Tuning a nanobody against a Streptomyces fibronectin type III-like domain

The target was a Streptomyces protein containing a fibronectin type III-like domain. The site lay mostly along its beta strands, where leucines and valines sat among charged and polar residues.

Target sequence: MDCPTHSSRCFDEARPAPSVARDTITAHLLVGNSGEREGETVVQLYVRDEAASVVRPVRQLVDLARVRLAPGESRSLAFSVPLERLQYTLPDGSRGFEASDITIQGAFAADDVRCHETVPAPAAIHP

Starting nanobody: EVQLVESGGGLVQAGGSLRLSCAASGFISSDSVSYWYRQAPGKEREWVAAIRINGRTEYADSVKGRFTISRDNSKNTVYLQMNSLKPEDTAVYYCNVNRLDDYDKISEYWGQGTQVTVSS

Predicted structure:
Amino acid sequence: MDCPTHSSRCFDEARPAPSVARDTITAHLLVGNSGEREGETVVQLYVRDEAASVVRPVRQLVDLARVRLAPGESRSLAFSVPLERLQYTLPDGSRGFEASDITIQGAFAADDVRCHETVPAPAAIHP
Amino acid sequence: EVQLVESGGGLVQAGGSLRLSCAASGFISSDSVSYWYRQAPGKEREWVAAIRINGRTEYADSVKGRFTISRDNSKNTVYLQMNSLKPEDTAVYYCNVNRLDDYDKISEYWGQGTQVTVSS
């Protein structure tokens, strides 16, 4: 399995770029099978909060999609993840997310990241 | 250890309905992605339906509009409602659950399968 885009990025160029809007992380990954055999893989979406790295694990697996592709087949995978999944205990004791940059990673494994994009994420309004 | 048990299969006439259940002996949470697969005799296993972390559902073209996947976290159960069944839906149906553990780990579970037979 690979990313059949012309860049080293798996983000689907025919779809909106990764972003955070209305407390939702969205991303589209284009995944293809350039091999000679049908294959199955699990495409993983990780997110790192660039401001909250000190006390917690640096990035978090937030979604996955299992795909089976024939040779030469490509598929656009949509990911829509509530920002709530990144919430943590704020200094005042409430649960929420402070405004930050987040890095969104598309991967085939924890150590096999194929694309990433850093985007701004607003604070969660009701922690 | 989580174990998955499918149930609800059986013999049904074409046009009929069945509801499959996939009950976990452990905890299934909103932090899991669940799938239904099926395998007919002499054929490769094929994907049928998925329910993702955010509750988003996805379906194979062959079942769209007829099958509905759902999840009840309070009962640790994933369902497949199958309507307008056709003889070509005859297969063993398998439940697959992928739980997101810790920050970078996936725990994958498969059930033993339940037989669905659709007679003409």
């Amino acid at each position: 399995m690979d990313c059949p885009t012309h860049s080293s990025r798996c983000f689907d160029e025919a779809r909106p770029a990764p972003s955070v809007a209305r407390d939702t992380i969205t991303a589209h990954l284009l995944v293809g099978n350039s091999g000679e055999r049908e294959g199955e893989t699990v495409v993983q979406l990780y997110v790192r909060d660039e401001a909250a790295s000190v006390v917690r694990p640096v990035r978090q697996l937030v979604d996955l999609a299992r795909v089976r592709l024939a040779p030469g087949e490509s598929r656009s995978l949509a990911f829509s993840v509530p920002l709530e999944r990144l919430q943590y205990t704020l200094p005042d004791g409430s649960r929420g997310f402070e405004a930050s940059d987040i890095t969104i990673q598309g991967a085939f494994a924890a150590d096999d990241v194929r694309c990433h994009e850093t985007v701004p994420a607003p604070a969660a309004i009701h922690p | 250890e989580v174990q998955l048990v499918e149930s609800g299969g059986g013999l049904v006439q074409a046009g009929g309905s069945l509801r499959l259940s996939c009950a976990a002996s452990g905890f299934i949470s909103s932090d899991s992605v669940s799938y239904w697969y099926r395998q007919a005799p002499g054929k490769e296993r094929e994907w049928v339906a998925a329910i993702r972390i955010n509750g988003r559902t996805e379906y194979a073209d062959s079942v769209k509009g007829r099958f509905t996947i759902s999840r009840d976290n309070s009962k640790n159960t994933v369902y497949l409602q199958m309507n307008s069944l056709k003889p070509e839906d005859t297969a063993v149906y398998y439940c697959n659950v992928n739980r997101l553990d810790d920050y970078d780990k996936i725990s994958e579970y498969w059930g033993q399968g339940t037989q669905v037979t659709v007679s003409s």

All structures and effects described here were model predictions, and none was tested in the lab. A script chose the mutations, and each mutant was built on and compared with the best design so far, called the reference. Residues are numbered sequentially along each chain, not by an antibody scheme. Mutations always belong to the nanobody, whose binding loops are CDR1, CDR2 and CDR3.

Mutant 1. Y103Q replaced a CDR3 tyrosine that rested against target Pro57 and Gln60 and made a backbone-to-backbone hydrogen bond with target Leu61. The result was a predicted loss. The mutant could not be placed reliably on the target, but glutamine may have lacked the broad packing surface of the ring.

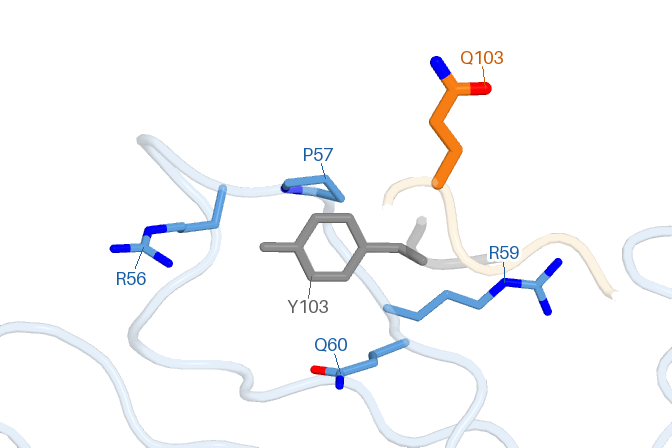
Y103Q overlaid on the reference pose, with the old side chain gray, the new one orange, and target Arg56, Pro57, Arg59 and Gln60 blue. Only one of the repeated predictions is pictured each time, with dashes for its possible hydrogen bonds; the description keeps to bonds found in a majority of the models.

Mutant 2. D31G/Y35K/Y103F changed the same tyrosine and two CDR1 residues. Asp31 had formed a salt bridge with target Arg85, while Tyr35 lay against target Arg66 and hydrogen-bonded to its backbone. The modelled interaction got weaker, with no dependable structure. Removing a salt bridge and putting lysine near an arginine were both plausible costs.

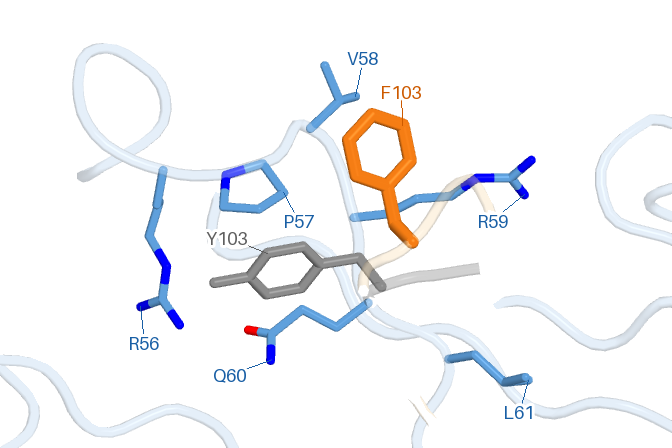
Y103F beside the target stretch from Arg56 to Leu61.

Mutant 3. S30G/R52L/Y103F altered all three loops. Ser30 had no steady partner, whereas Arg52 in CDR2 formed a salt bridge with target Asp63, hydrogen-bonded to the target backbone at Leu64 and Ala78, and touched target Phe79. A predicted loss followed, and the binding geometry was uncertain. Losing the arginine's contacts was a likely cause, though the mutations were not separated.

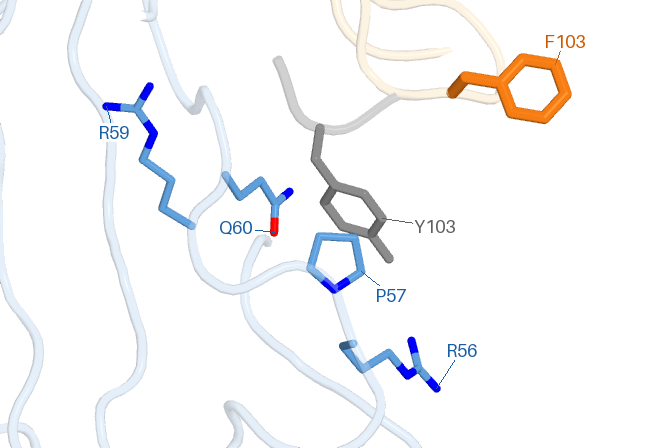
Y103F overlaid on the reference pose near target Pro57 and Gln60.

Mutant 4. Y103T put a small, branched residue in place of the ring beside target Pro57 and Gln60. The modelled interaction weakened, and no new contacts could be trusted. Like the glutamine result, this suggested that a smaller polar group could not stand in for tyrosine.

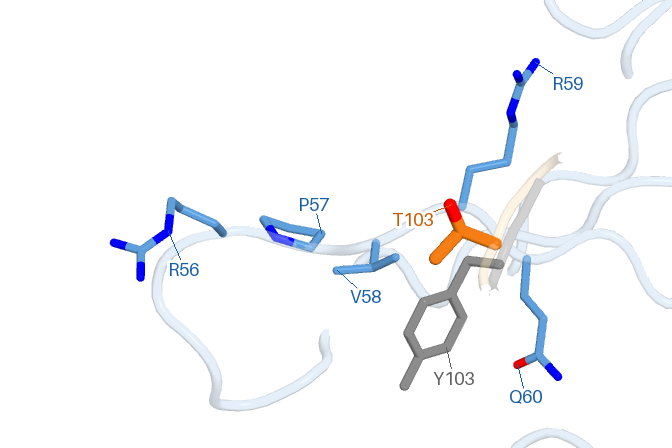
Y103T with target residues Arg56 through Gln60.

Mutant 5. N54R changed a CDR2 asparagine that touched target Ser80 and hydrogen-bonded to its backbone. This brought a predicted loss, without a well-defined complex. A long, positive side chain may have been hard to accommodate near target Arg85.

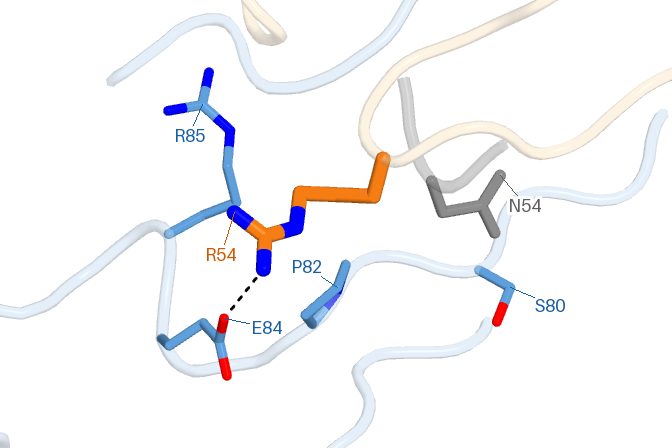
N54R near target Ser80, Pro82, Glu84 and Arg85.

Mutant 6. Y35F/I53L/L100V made three conservative swaps. Tyr35 had bonded to the backbone of target Arg66, Ile53 in CDR2 leaned on target Asp63, and Leu100 in CDR3 covered target Leu61, Val62 and Leu64. The modelled interaction came out weaker and its arrangement was unclear. The missing tyrosine hydroxyl or the altered hydrophobic shapes could have been responsible.

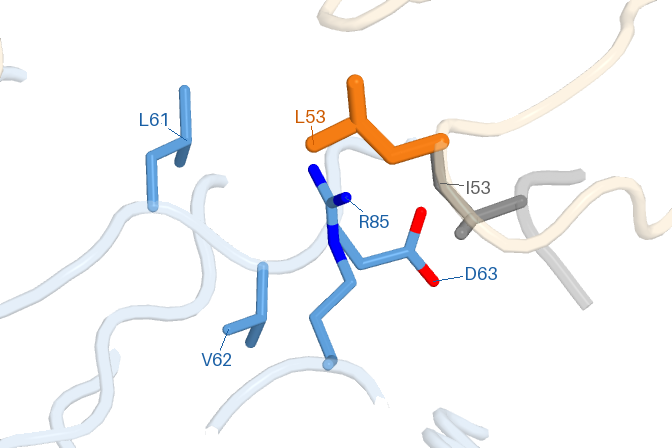
I53L near target Leu61, Val62, Asp63 and Arg85.

Mutant 7. R52L, this time alone, replaced the arginine that paired with target Asp63 and bonded to the nearby target backbone. It gave a predicted loss. No reliable structure emerged, but leucine offers neither a charge nor side-chain hydrogen bonds, which probably mattered here.

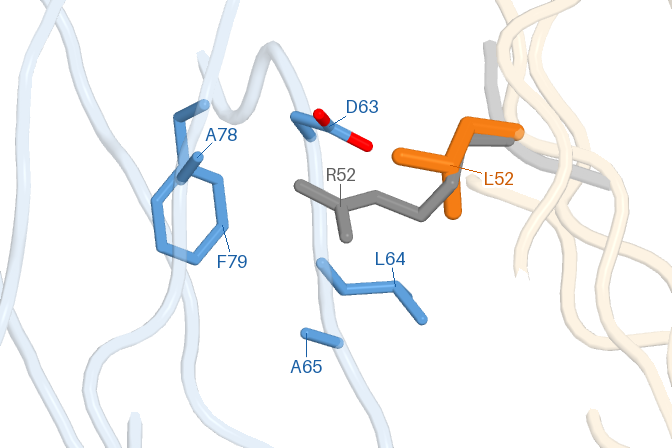
R52L overlaid on the reference pose among target Asp63, Leu64, Ala78 and Phe79.

Mutant 8. R52A/I53W shrank one CDR2 neighbor of target Asp63 and enlarged the other. The modelled interaction got weaker, leaving the nanobody's position in doubt. The result fitted a need for Arg52, although the bulky tryptophan might also have interfered.

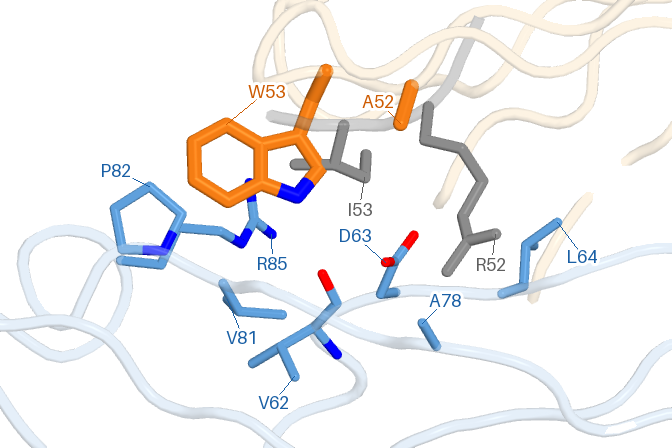
R52A/I53W overlaid on the reference pose near target Asp63, Leu64, Ala78 and Arg85.

Mutant 9. I106F exchanged a CDR3 isoleucine that sat against target Gln44, Leu61 and Leu64. The predicted gain was large, and this mutant replaced the starting design as the reference. Phe106 kept those partners and also reached target Val42, so the ring probably filled the hydrophobic patch more completely. Elsewhere, the backbone of nanobody Asp104 gained a hydrogen bond to target Tyr46, while nanobody Tyr37 lost its bond to target Arg66.

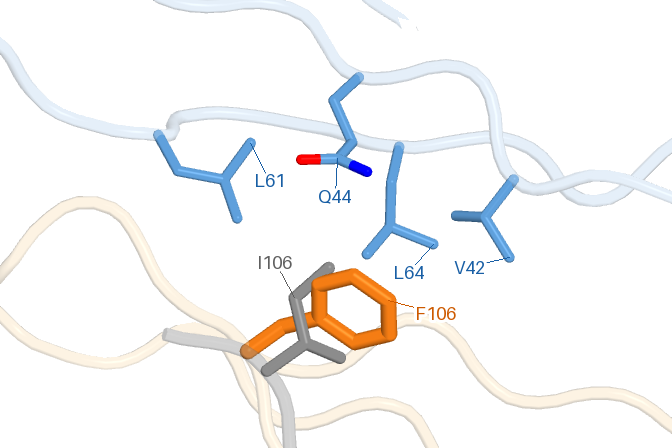
I106F among target Val42, Gln44, Leu61 and Leu64.

Mutant 10. N96E/K105R changed two CDR3 residues at the fringe of the interface, where Asn96 grazed target Arg66 and Lys105 grazed target Leu61. The modelled interaction became much weaker, with no trustworthy placement. Such faint original contacts did not explain so large a loss.

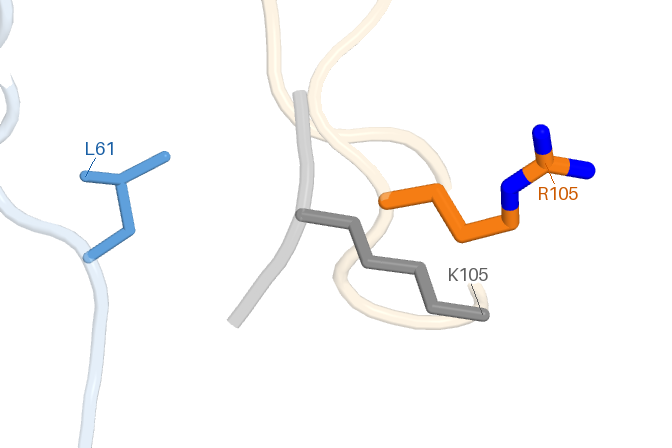
K105R overlaid on the reference pose beside target Leu61.

Mutant 11. L100Q put an amide where leucine had covered target Leu61, Val62 and Leu64. A large predicted loss resulted. The new contacts could not be established, but burying a polar group against these greasy side chains was probably costly.

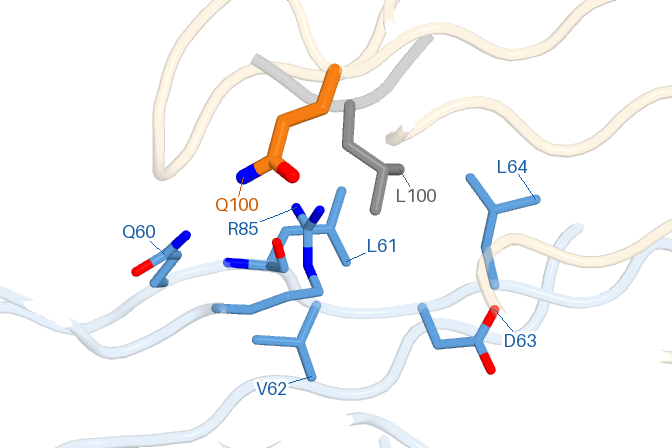
L100Q overlaid on the reference pose near target Leu61, Val62 and Leu64.

Mutant 12. N54G/K105Y removed the side chain bonded to the backbone of target Ser80 and replaced the lysine brushing target Leu61. The modelled interaction got stronger, and both mutations joined the reference. Gly54 only skimmed target Ser80 and Pro82, and Tyr105 stayed in marginal contact with target Leu61. The backbone of nanobody Ile53 gained a hydrogen bond to target Asp63, while bonds from nanobody Tyr37, Arg52 and Asp104 to target Glu40, Leu64 and Tyr46, respectively, disappeared. Glycine may have let CDR2 settle differently, but the contacts gave no clear explanation, and neither mutation was tried alone.

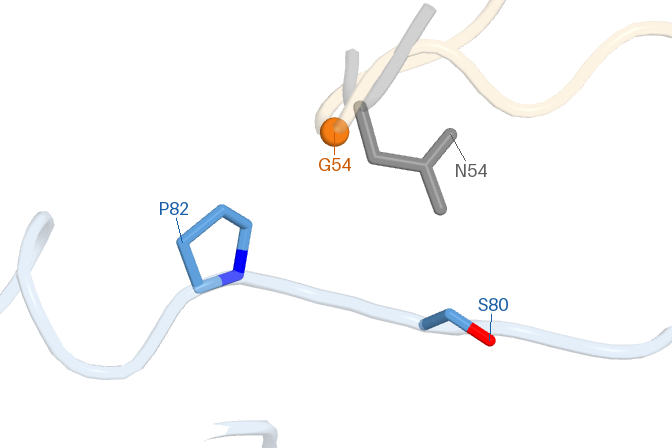
N54G beside target Ser80 and Pro82.

Mutant 13. D31N neutralized the CDR1 aspartate paired with target Arg85. The modelled interaction was essentially unchanged, so the reference kept Asp31. Asn31 made a hydrogen bond in place of the salt bridge, suggesting that a neutral polar partner sufficed.

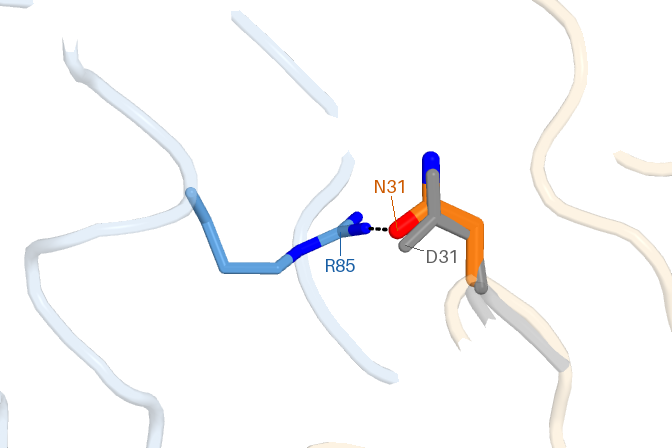
D31N beside target Arg85.

Mutant 14. G54N/E108D restored asparagine where glycine had skimmed target Ser80 and Pro82, and shortened the CDR3 glutamate paired with target Arg66. The outcome was a predicted loss, and neither mutation was kept. Asp108 preserved the salt bridge and Asn54 hydrogen-bonded to target Ser80, but among other shifts, nanobody Ile53 lost its backbone bond to target Asp63. Position 54 may have benefited more from flexibility than from direct bonds, though this pair could not prove it.

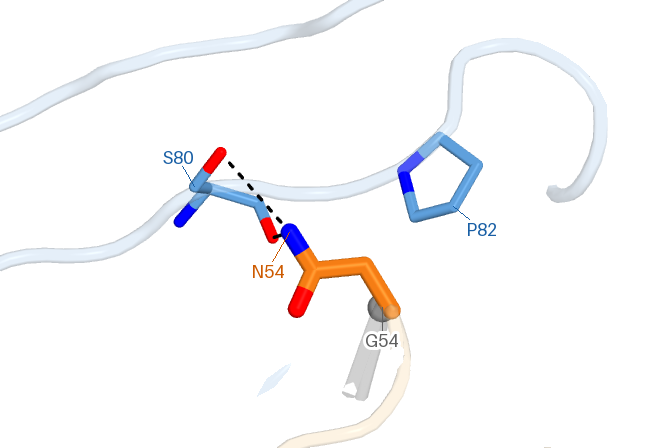
G54N beside target Ser80 and Pro82.

Mutant 15. N98L/L100V/E108D changed three CDR3 residues. Asn98 had touched target Leu64, Leu100 covered target Leu61, Val62 and Leu64, and Glu108 paired with target Arg66. A predicted gain made this the reference. Leu98 contacted target Val42, Leu64 and Arg66, Val100 held both target leucines but gave up Val62, and Asp108 kept the salt bridge. Nanobody Asn96 gained a hydrogen bond to target Arg66, Arg52 traded its bond to the target backbone at Ala78 for one at Leu64, and Ile53 lost its bond to target Asp63. Wider hydrophobic coverage was a plausible reason, but the credit belonged to the trio.

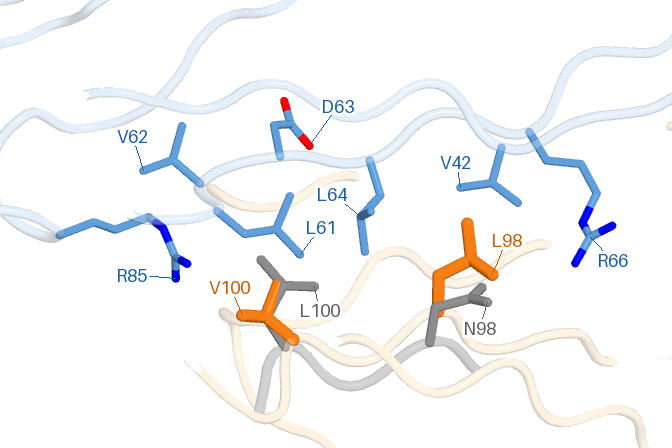
N98L/L100V near target Val42, Leu61, Val62, Leu64 and Arg66.

The best design overall carried N54G/N98L/L100V/K105Y/I106F/E108D and showed a large predicted gain over the start.

Final nanobody: EVQLVESGGGLVQAGGSLRLSCAASGFISSDSVSYWYRQAPGKEREWVAAIRIGGRTEYADSVKGRFTISRDNSKNTVYLQMNSLKPEDTAVYYCNVLRVDDYDYFSDYWGQGTQVTVSS

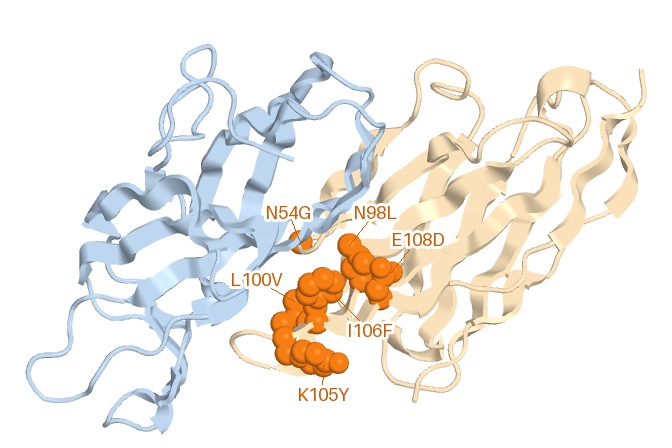
The final complex, with the target pale blue, the nanobody pale orange and side chains that differ from the start as orange spheres.

For this target, the predictions favored a binder that covered target Val42, Leu61 and Leu64 with hydrophobic CDR3 side chains. Phenylalanine at binder position 106 had the clearest support, while Leu98 and Val100 were supported only as part of a combination.

Around that core, the favored binder kept Arg52 against target Asp63, Tyr103 against target Gln60, and Tyr35 and an acidic residue at 108 against target Arg66. Either aspartate or asparagine at 31 suited target Arg85, and glycine at 54 did well alongside Tyr105.

The predictions argued against glutamine at binder position 100, smaller polar residues at 103, replacing Arg52 with a nonpolar residue, arginine at 54, and the N96E/K105R pair.